Researcher: The target is an HK97 gp10 family phage protein from Bacteroides: MNNYEFDINTKSVTDMFNDFDKKLRKKTLVNVLKKSANILRKQTISNLKSVVKNIDRKDKYNNTLRKGIKVSVAKNSESVKVHLLGNYKLKWFELGTVPRYAKNFKRKKMQKERYTGSIKRYNFFANAKQQTETQVFNSIEENLTAIIKQINEKYKNK

The starting design is a 66-residue minibinder: MNSDEEVYKLFLFIKFAVREMRRRALSGEESSPDSFELKIPSHGEYRKELGMTEEEFLEFLEKKFQ

The two are predicted to dock like this:
Amino acid sequence: MNNYEFDINTKSVTDMFNDFDKKLRKKTLVNVLKKSANILRKQTISNLKSVVKNIDRKDKYNNTLRKGIKVSVAKNSESVKVHLLGNYKLKWFELGTVPRYAKNFKRKKMQKERYTGSIKRYNFFANAKQQTETQVFNSIEENLTAIIKQINEKYKNK
Amino acid sequence: MNSDEEVYKLFLFIKFAVREMRRRALSGEESSPDSFELKIPSHGEYRKELGMTEEEFLEFLEKKFQ
Repeated sequence: MNNYEFDINTKSVTDMFNDFDKKLRKKTLVNVLKKSANILRKQTISNLKSVVKNIDRKDKYNNTLRKGIKVSVAKNSESVKVHLLGNYKLKWFELGTVPRYAKNFKRKKMQKERYTGSIKRYNFFANAKQQTETQVFNSIEENLTAIIKQINEKYKNK
Repeated sequence: MNSDEEVYKLFLFIKFAVREMRRRALSGEESSPDSFELKIPSHGEYRKELGMTEEEFLEFLEKKFQ
């Protein structure tokens, strides 16, 4: 048997995968990942609501905790991230803080430190990751499968 | 032109790619407490990592997902 004959058949399959990468890589793959990532974002928001009384309270710059939970596309368009980097306070509730003390409560000097509180580690994002794992990855598979079916039907329907 | 066999093999790759995305996302190596990344592995890059020809990789996928 000739290796050349195997190479021809393998080349056809390779062309099919390359077409998949070309046709789906840029916009379509990113959109599938964004849609599925939003499942995690929505659950993260839901979990945060159970930890913080009002996640929509605006600071003086119109920022909220809710808006700090974001879906971003990587610069090379190869990946999508769900992240908490839109509001630095989100890490306080996810990871907790150490006990904090104030020596000068407001502008009055005090002889002893006052406990100003700590935030317990709530893991609202970590819990959301676990809660949505199956749904996120099933969503990716289902959407990619549907796209391939649509492309295949398009080529059949001349 | 896509045959039914070619479409079937592409679906096998999708199943594999999604399982690898899931495995990689859940490993401790890329874990960050404030982010979660979804990245589809490249077919050719992963096949090269396994040291397989295209034909060997397709046979591997077929056996894995029978």

Where do they meet?

Modeller: The binder's first helix covers a hydrophobic target surface that includes Met16, Phe17, Phe20, Phe137 and Ile148. Its strand and the preceding loop form backbone hydrogen bonds with target Val80, Val82 and Leu84. All structures and binding outcomes here are computed predictions, not measurements.

Researcher: What does the binder substitution V7I do to affinity?

Modeller: It leaves predicted affinity about the same. Binder Val7, in the first helix, touches target Asn152. The longer isoleucine also reaches Ile148, without evident benefit. The starting design remains the incumbent, the best so far and the basis for the next variant.

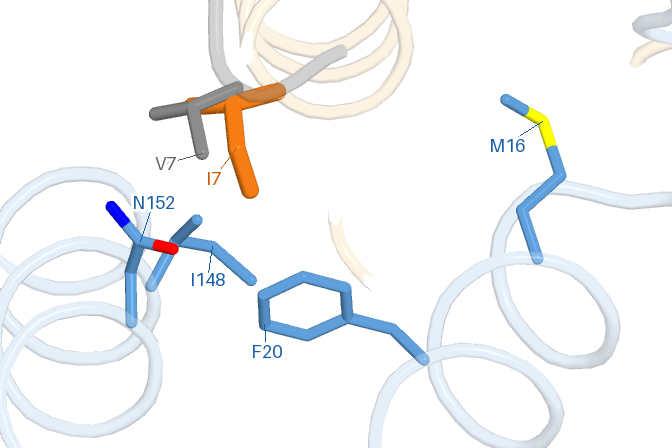
V7I beside target Met16, Phe20, Ile148 and Asn152, with the old side chain gray, the new one orange and target residues blue. The close-ups each come from a single predicted structure, whose polar contacts are dashed; the text goes by what most predictions agree on, which may be fewer bonds.

Researcher: Would E6L with S35W be a step backward?

Modeller: No, the prediction is more like standing still. In the first helix, Leu6 settles against target Ser12, Val13 and Met16, a patch glutamate only grazes. On the strand, Trp35 adds contact with target Lys81 but loses a backbone hydrogen bond to Lys129. Neither is kept.

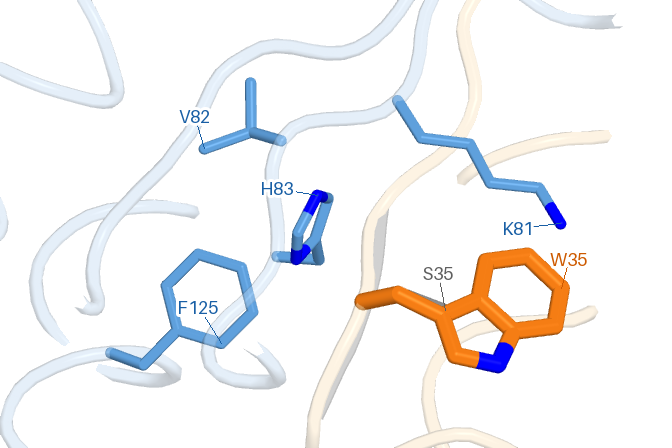
S35W beside target Lys81, Val82, His83 and Phe125.

Researcher: Do I14L and E55K make a better or a worse binder?

Modeller: Neither; modelled binding stays comparable, so the incumbent stands. Leu14, in the first helix, trades target Phe20 for Thr145 and Ile148 while keeping Leu144, perhaps an even exchange. Binder position 55, in the third helix, has no lasting target contact either way.

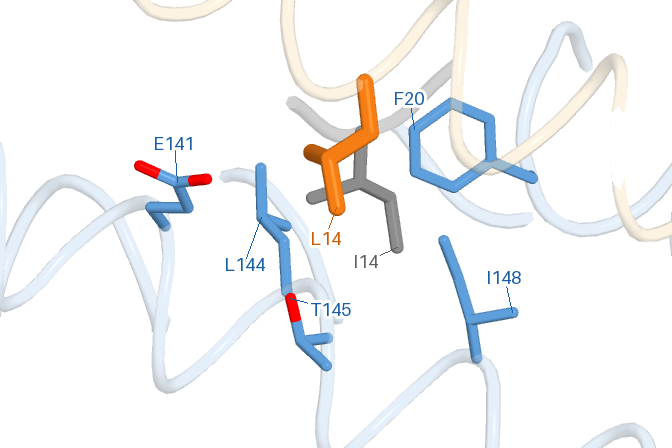
I14L among target Phe20, Leu144, Thr145 and Ile148.

Researcher: What do E6I and K9Y do to affinity?

Modeller: They raise predicted affinity, and this variant becomes the incumbent. Both first-helix positions go from glancing to firm contact: Ile6 with target Ser12, Val13 and Met16, and Tyr9 with target Val13. This largely nonpolar patch plausibly prefers them to charged side chains, though their contributions cannot be separated.

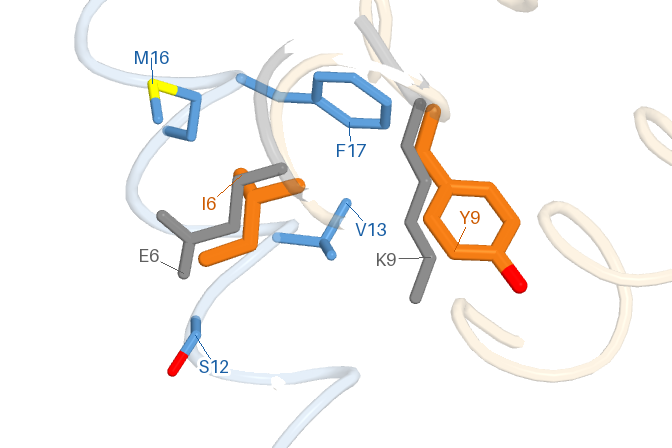
E6I and K9Y beside target Ser12, Val13, Met16 and Phe17.

Researcher: Would P41K set the binder back?

Modeller: No, it is a predicted step forward, and it is kept. Neither residue at this loop position holds a steady target contact, so direct contacts don't explain it. Elsewhere, binder Glu45 gains a salt bridge to target Arg25, and binder Glu55 escapes the like charge of target Asp7, although binder Glu54 loses a hydrogen bond. Removing the rigid proline may let the chain resettle.

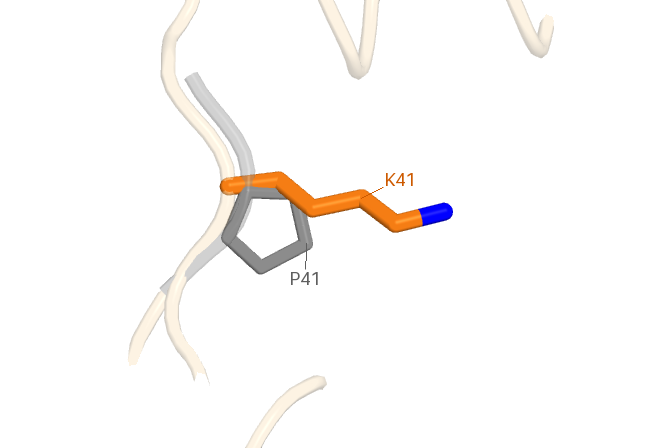
P41K, with no target residue near enough to draw.

Researcher: Is the binder better or worse with S3N?

Modeller: Neither; it is predicted to be comparable. Early in the first helix, Ser3 brushes target Asn152, whereas asparagine rests against target Lys156. The incumbent stays.

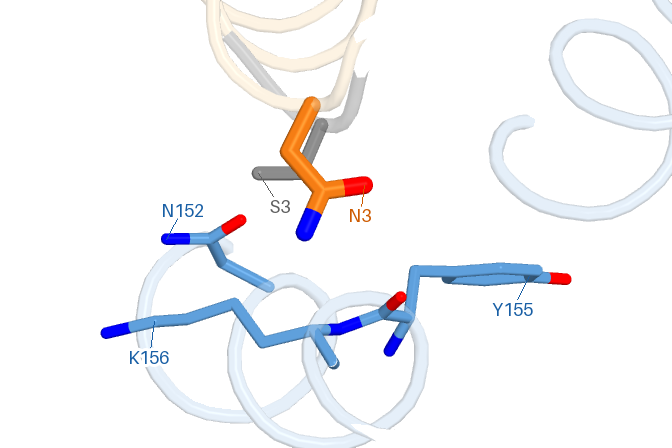
S3N near target Asn152, Tyr155 and Lys156.

Researcher: What does V7I do to affinity in this incumbent?

Modeller: Computed affinity again hardly moves. Isoleucine adds target Met16 to valine's contacts with Ile148 and Asn152, while the salt bridge to target Arg25 disappears. Valine stays.

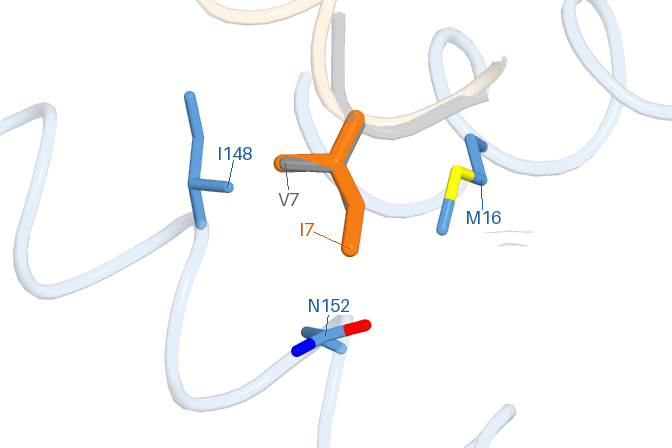
V7I beside target Met16, Ile148 and Asn152.

Researcher: Would S3A with L38F be a step backward?

Modeller: Yes, predicted binding worsens, and both are dropped. Ala3, like serine, only skims target Asn152. On the strand, Leu38 sits among target Ala37, Val136, Phe137 and Ile140; phenylalanine keeps these and adds Leu40. However, binder His43 and Glu45 lose their respective bonds to target Asp21 and Arg25, so the bulkier ring may displace the following segment.

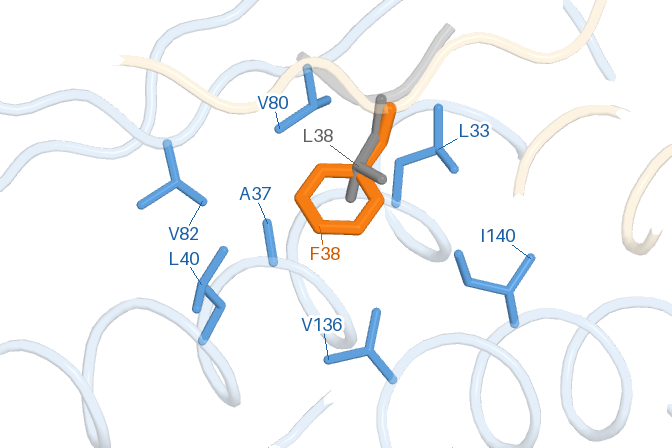
L38F among target Ala37, Leu40, Val80, Val136 and Ile140.

Researcher: Does E54D make a better or a worse binder?

Modeller: Neither, by prediction, and the incumbent holds. Glu54, in the third helix, lies against target Phe17, while the shorter aspartate only grazes target Thr10 and Thr14. That Phe17 contact seems dispensable.

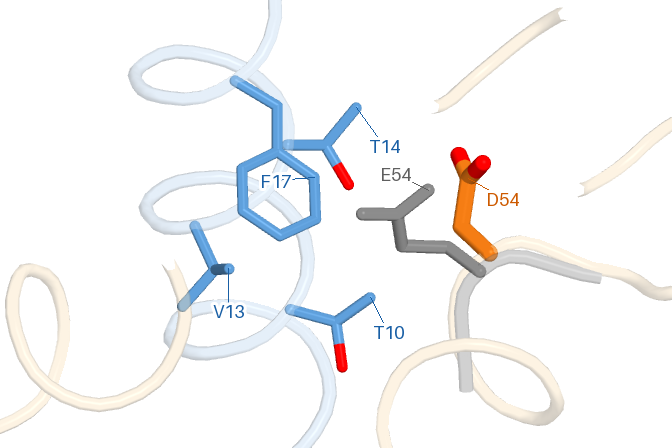
E54D near target Thr10, Val13, Thr14 and Phe17.

Researcher: How do P33M and E45D affect affinity?

Modeller: They leave expected affinity alone, and neither is kept. In the loop before the strand, Met33 touches target Leu95 as proline does. In the second helix, the shorter Asp45 gives up the salt bridge to target Arg25, suggesting that this bridge is not essential.

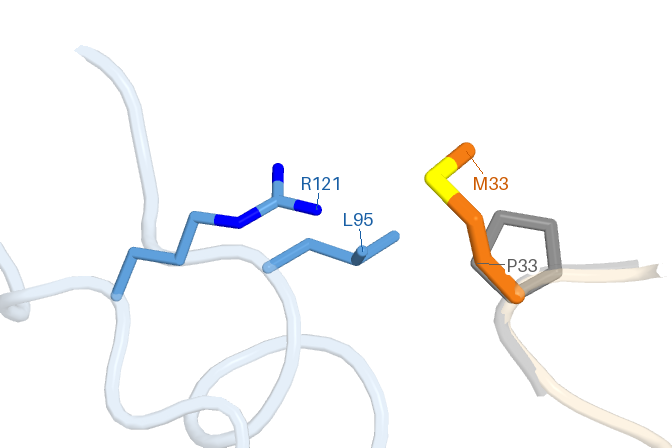
P33M beside target Leu95 and Arg121.

Researcher: Would L10I with L38R set the binder back?

Modeller: Yes, predicted binding is far worse, and the variant is discarded. It has no reliable placement on the target, so its contacts are unknown. In the incumbent, first-helix Leu10 nestles among target Met16, Phe17, Phe20 and Ile148. Isoleucine's branching might fit poorly there, and burying arginine's charge in the nonpolar pocket around binder position 38 is probably costly, but neither effect is isolated.

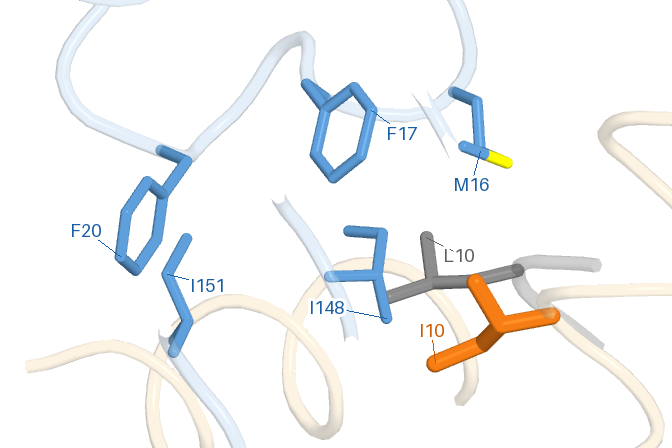
L10I with target Met16, Phe17, Phe20 and Ile148.

Researcher: Is the binder better or worse with V18H and S35L?

Modeller: Worse, as modelled, so the incumbent stays. His18, in the first helix, keeps valine's contacts with target Phe137 and Glu141, adding Ile140 and a hydrogen bond to the Phe137 backbone. Leu35 still touches target Lys81 and His83 but loses the bond to Lys129. The Trp35 variant tolerates that loss, so suspicion leans toward burying a larger, polar histidine.

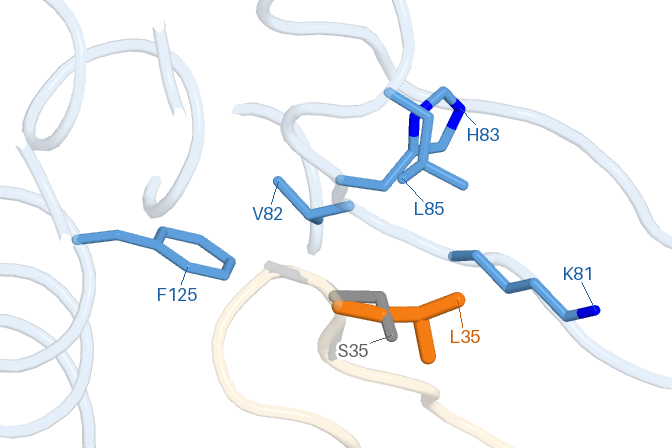
S35L beside target Lys81, His83, Leu85 and Phe125.

Researcher: What do L10Y and P33K do to affinity?

Modeller: They raise it in the prediction, giving a new incumbent. Tyr10 keeps target Phe17, Phe20 and Ile148, exchanges Met16 for Leu24, and hydrogen-bonds to Asp21. A ring with a polar tip seems suited to this hydrophobic patch with an acidic rim. Lys33 retains target Leu95 but approaches the like-charged Arg121. Binder Ser3 also gains a hydrogen bond to target Asn152, and binder Asp4 a salt bridge to target Lys156. Tyrosine looks the likelier contributor, though it is not tested alone.

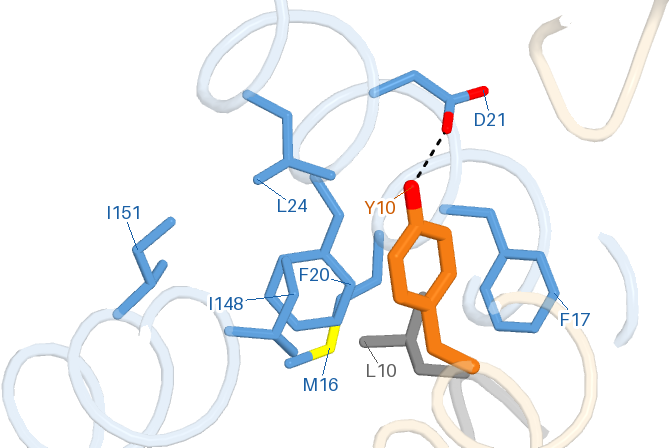
L10Y among target Phe17, Phe20, Asp21, Leu24 and Ile148.

Researcher: Would Y10W with E29M be a step backward?

Modeller: No, computed binding stands still, and so does the incumbent. Trp10 loses target Asp21 and Leu24 but regains Met16. At the first helix's end, Met29 reaches target Lys129, where glutamate has no steady partner. Added packing may compensate for the missing hydrogen bond.

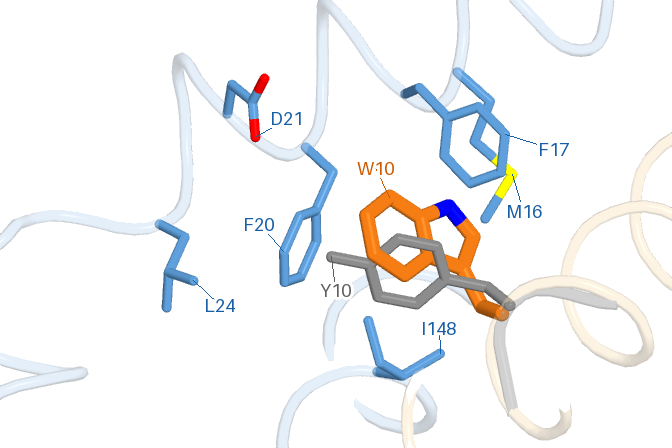
Y10W among target Met16, Phe17, Phe20, Asp21 and Ile148.

Researcher: Do Y10L and H43Y make a better or a worse binder?

Modeller: A worse one, by prediction, and neither is kept. Leu10 regains target Met16 but loses Leu24 and Asp21. In the second helix, Tyr43 keeps target Phe17 and the backbone bond to Asp21, but loses histidine's other Asp21 hydrogen bond and its Asn18 contact. The bonds from binder Ser3 and Asp4 also vanish. These polar losses may together explain the decline.

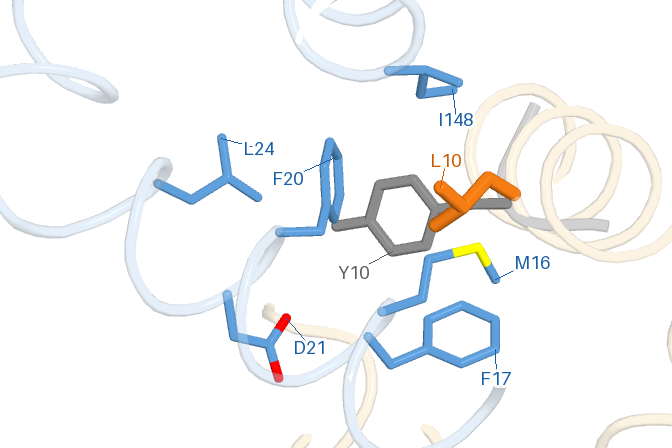
Y10L among target Met16, Phe17, Phe20, Asp21 and Leu24.

Researcher: What do E29D and S42A do to affinity?

Modeller: They sharply reduce predicted affinity, and both are dropped. Binder position 29 has no stable contact before or after. In the loop following the strand, Ala42 loses serine's contact with target Asp21, and the binder docks differently. Serine may help shape that loop, but the contacts alone don't explain so large a fall.

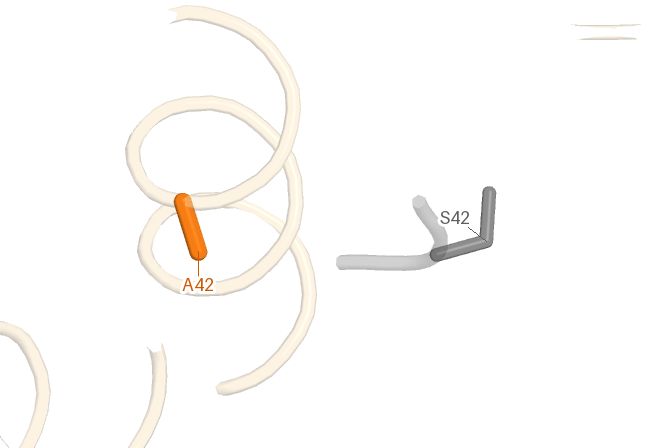
S42A, with the old binder laid onto the new pose and no target residue near enough to draw.

Researcher: Which design comes out best overall?

Modeller: The one carrying E6I, K9Y, L10Y, P33K and P41K, predicted to bind far better than the start, with a confidently modelled interface: MNSDEIVYYYFLFIKFAVREMRRRALSGEESSKDSFELKIKSHGEYRKELGMTEEEFLEFLEKKFQ

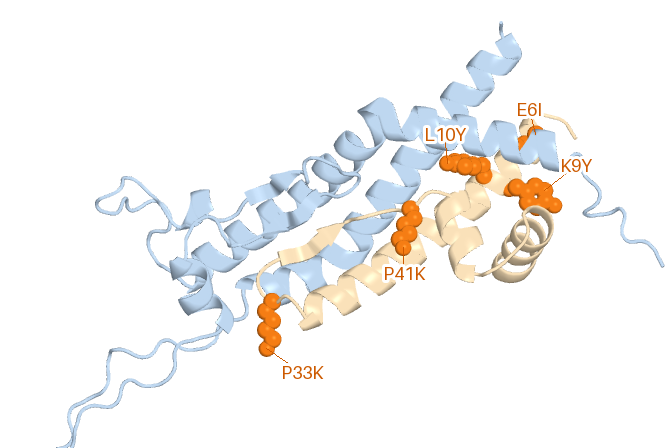
The final complex, with the target pale blue, the binder pale orange and side chains that differ from the start as orange spheres.

Researcher: What does this target want from a binder?

Modeller: The predictions favor a hydrophobic face on the binder's first helix: Ile6 and Tyr9 toward target Val13 and Phe17, an aromatic residue at 10, and nonpolar residues at 11, 14, 18 and 21. They also favor a strand paired with the target's backbone, with binder Phe36 and Leu38 packed beside target Phe137.

Around that core, the favored design has hydrogen bonds from binder Tyr10 and His43 to target Asp21, and salt bridges from binder Asp4, Arg22 and Asp34 to target Lys156, Glu133 and Lys91, respectively. Lysine is preferred to proline at binder position 41.

The predictions disfavor variants with charge or extra bulk at binder position 38, histidine at 18, or disrupted Asp21 contacts from binder Ser42 and His43, though each warning rests on paired substitutions. Extra contacts alone do not reliably improve predicted binding.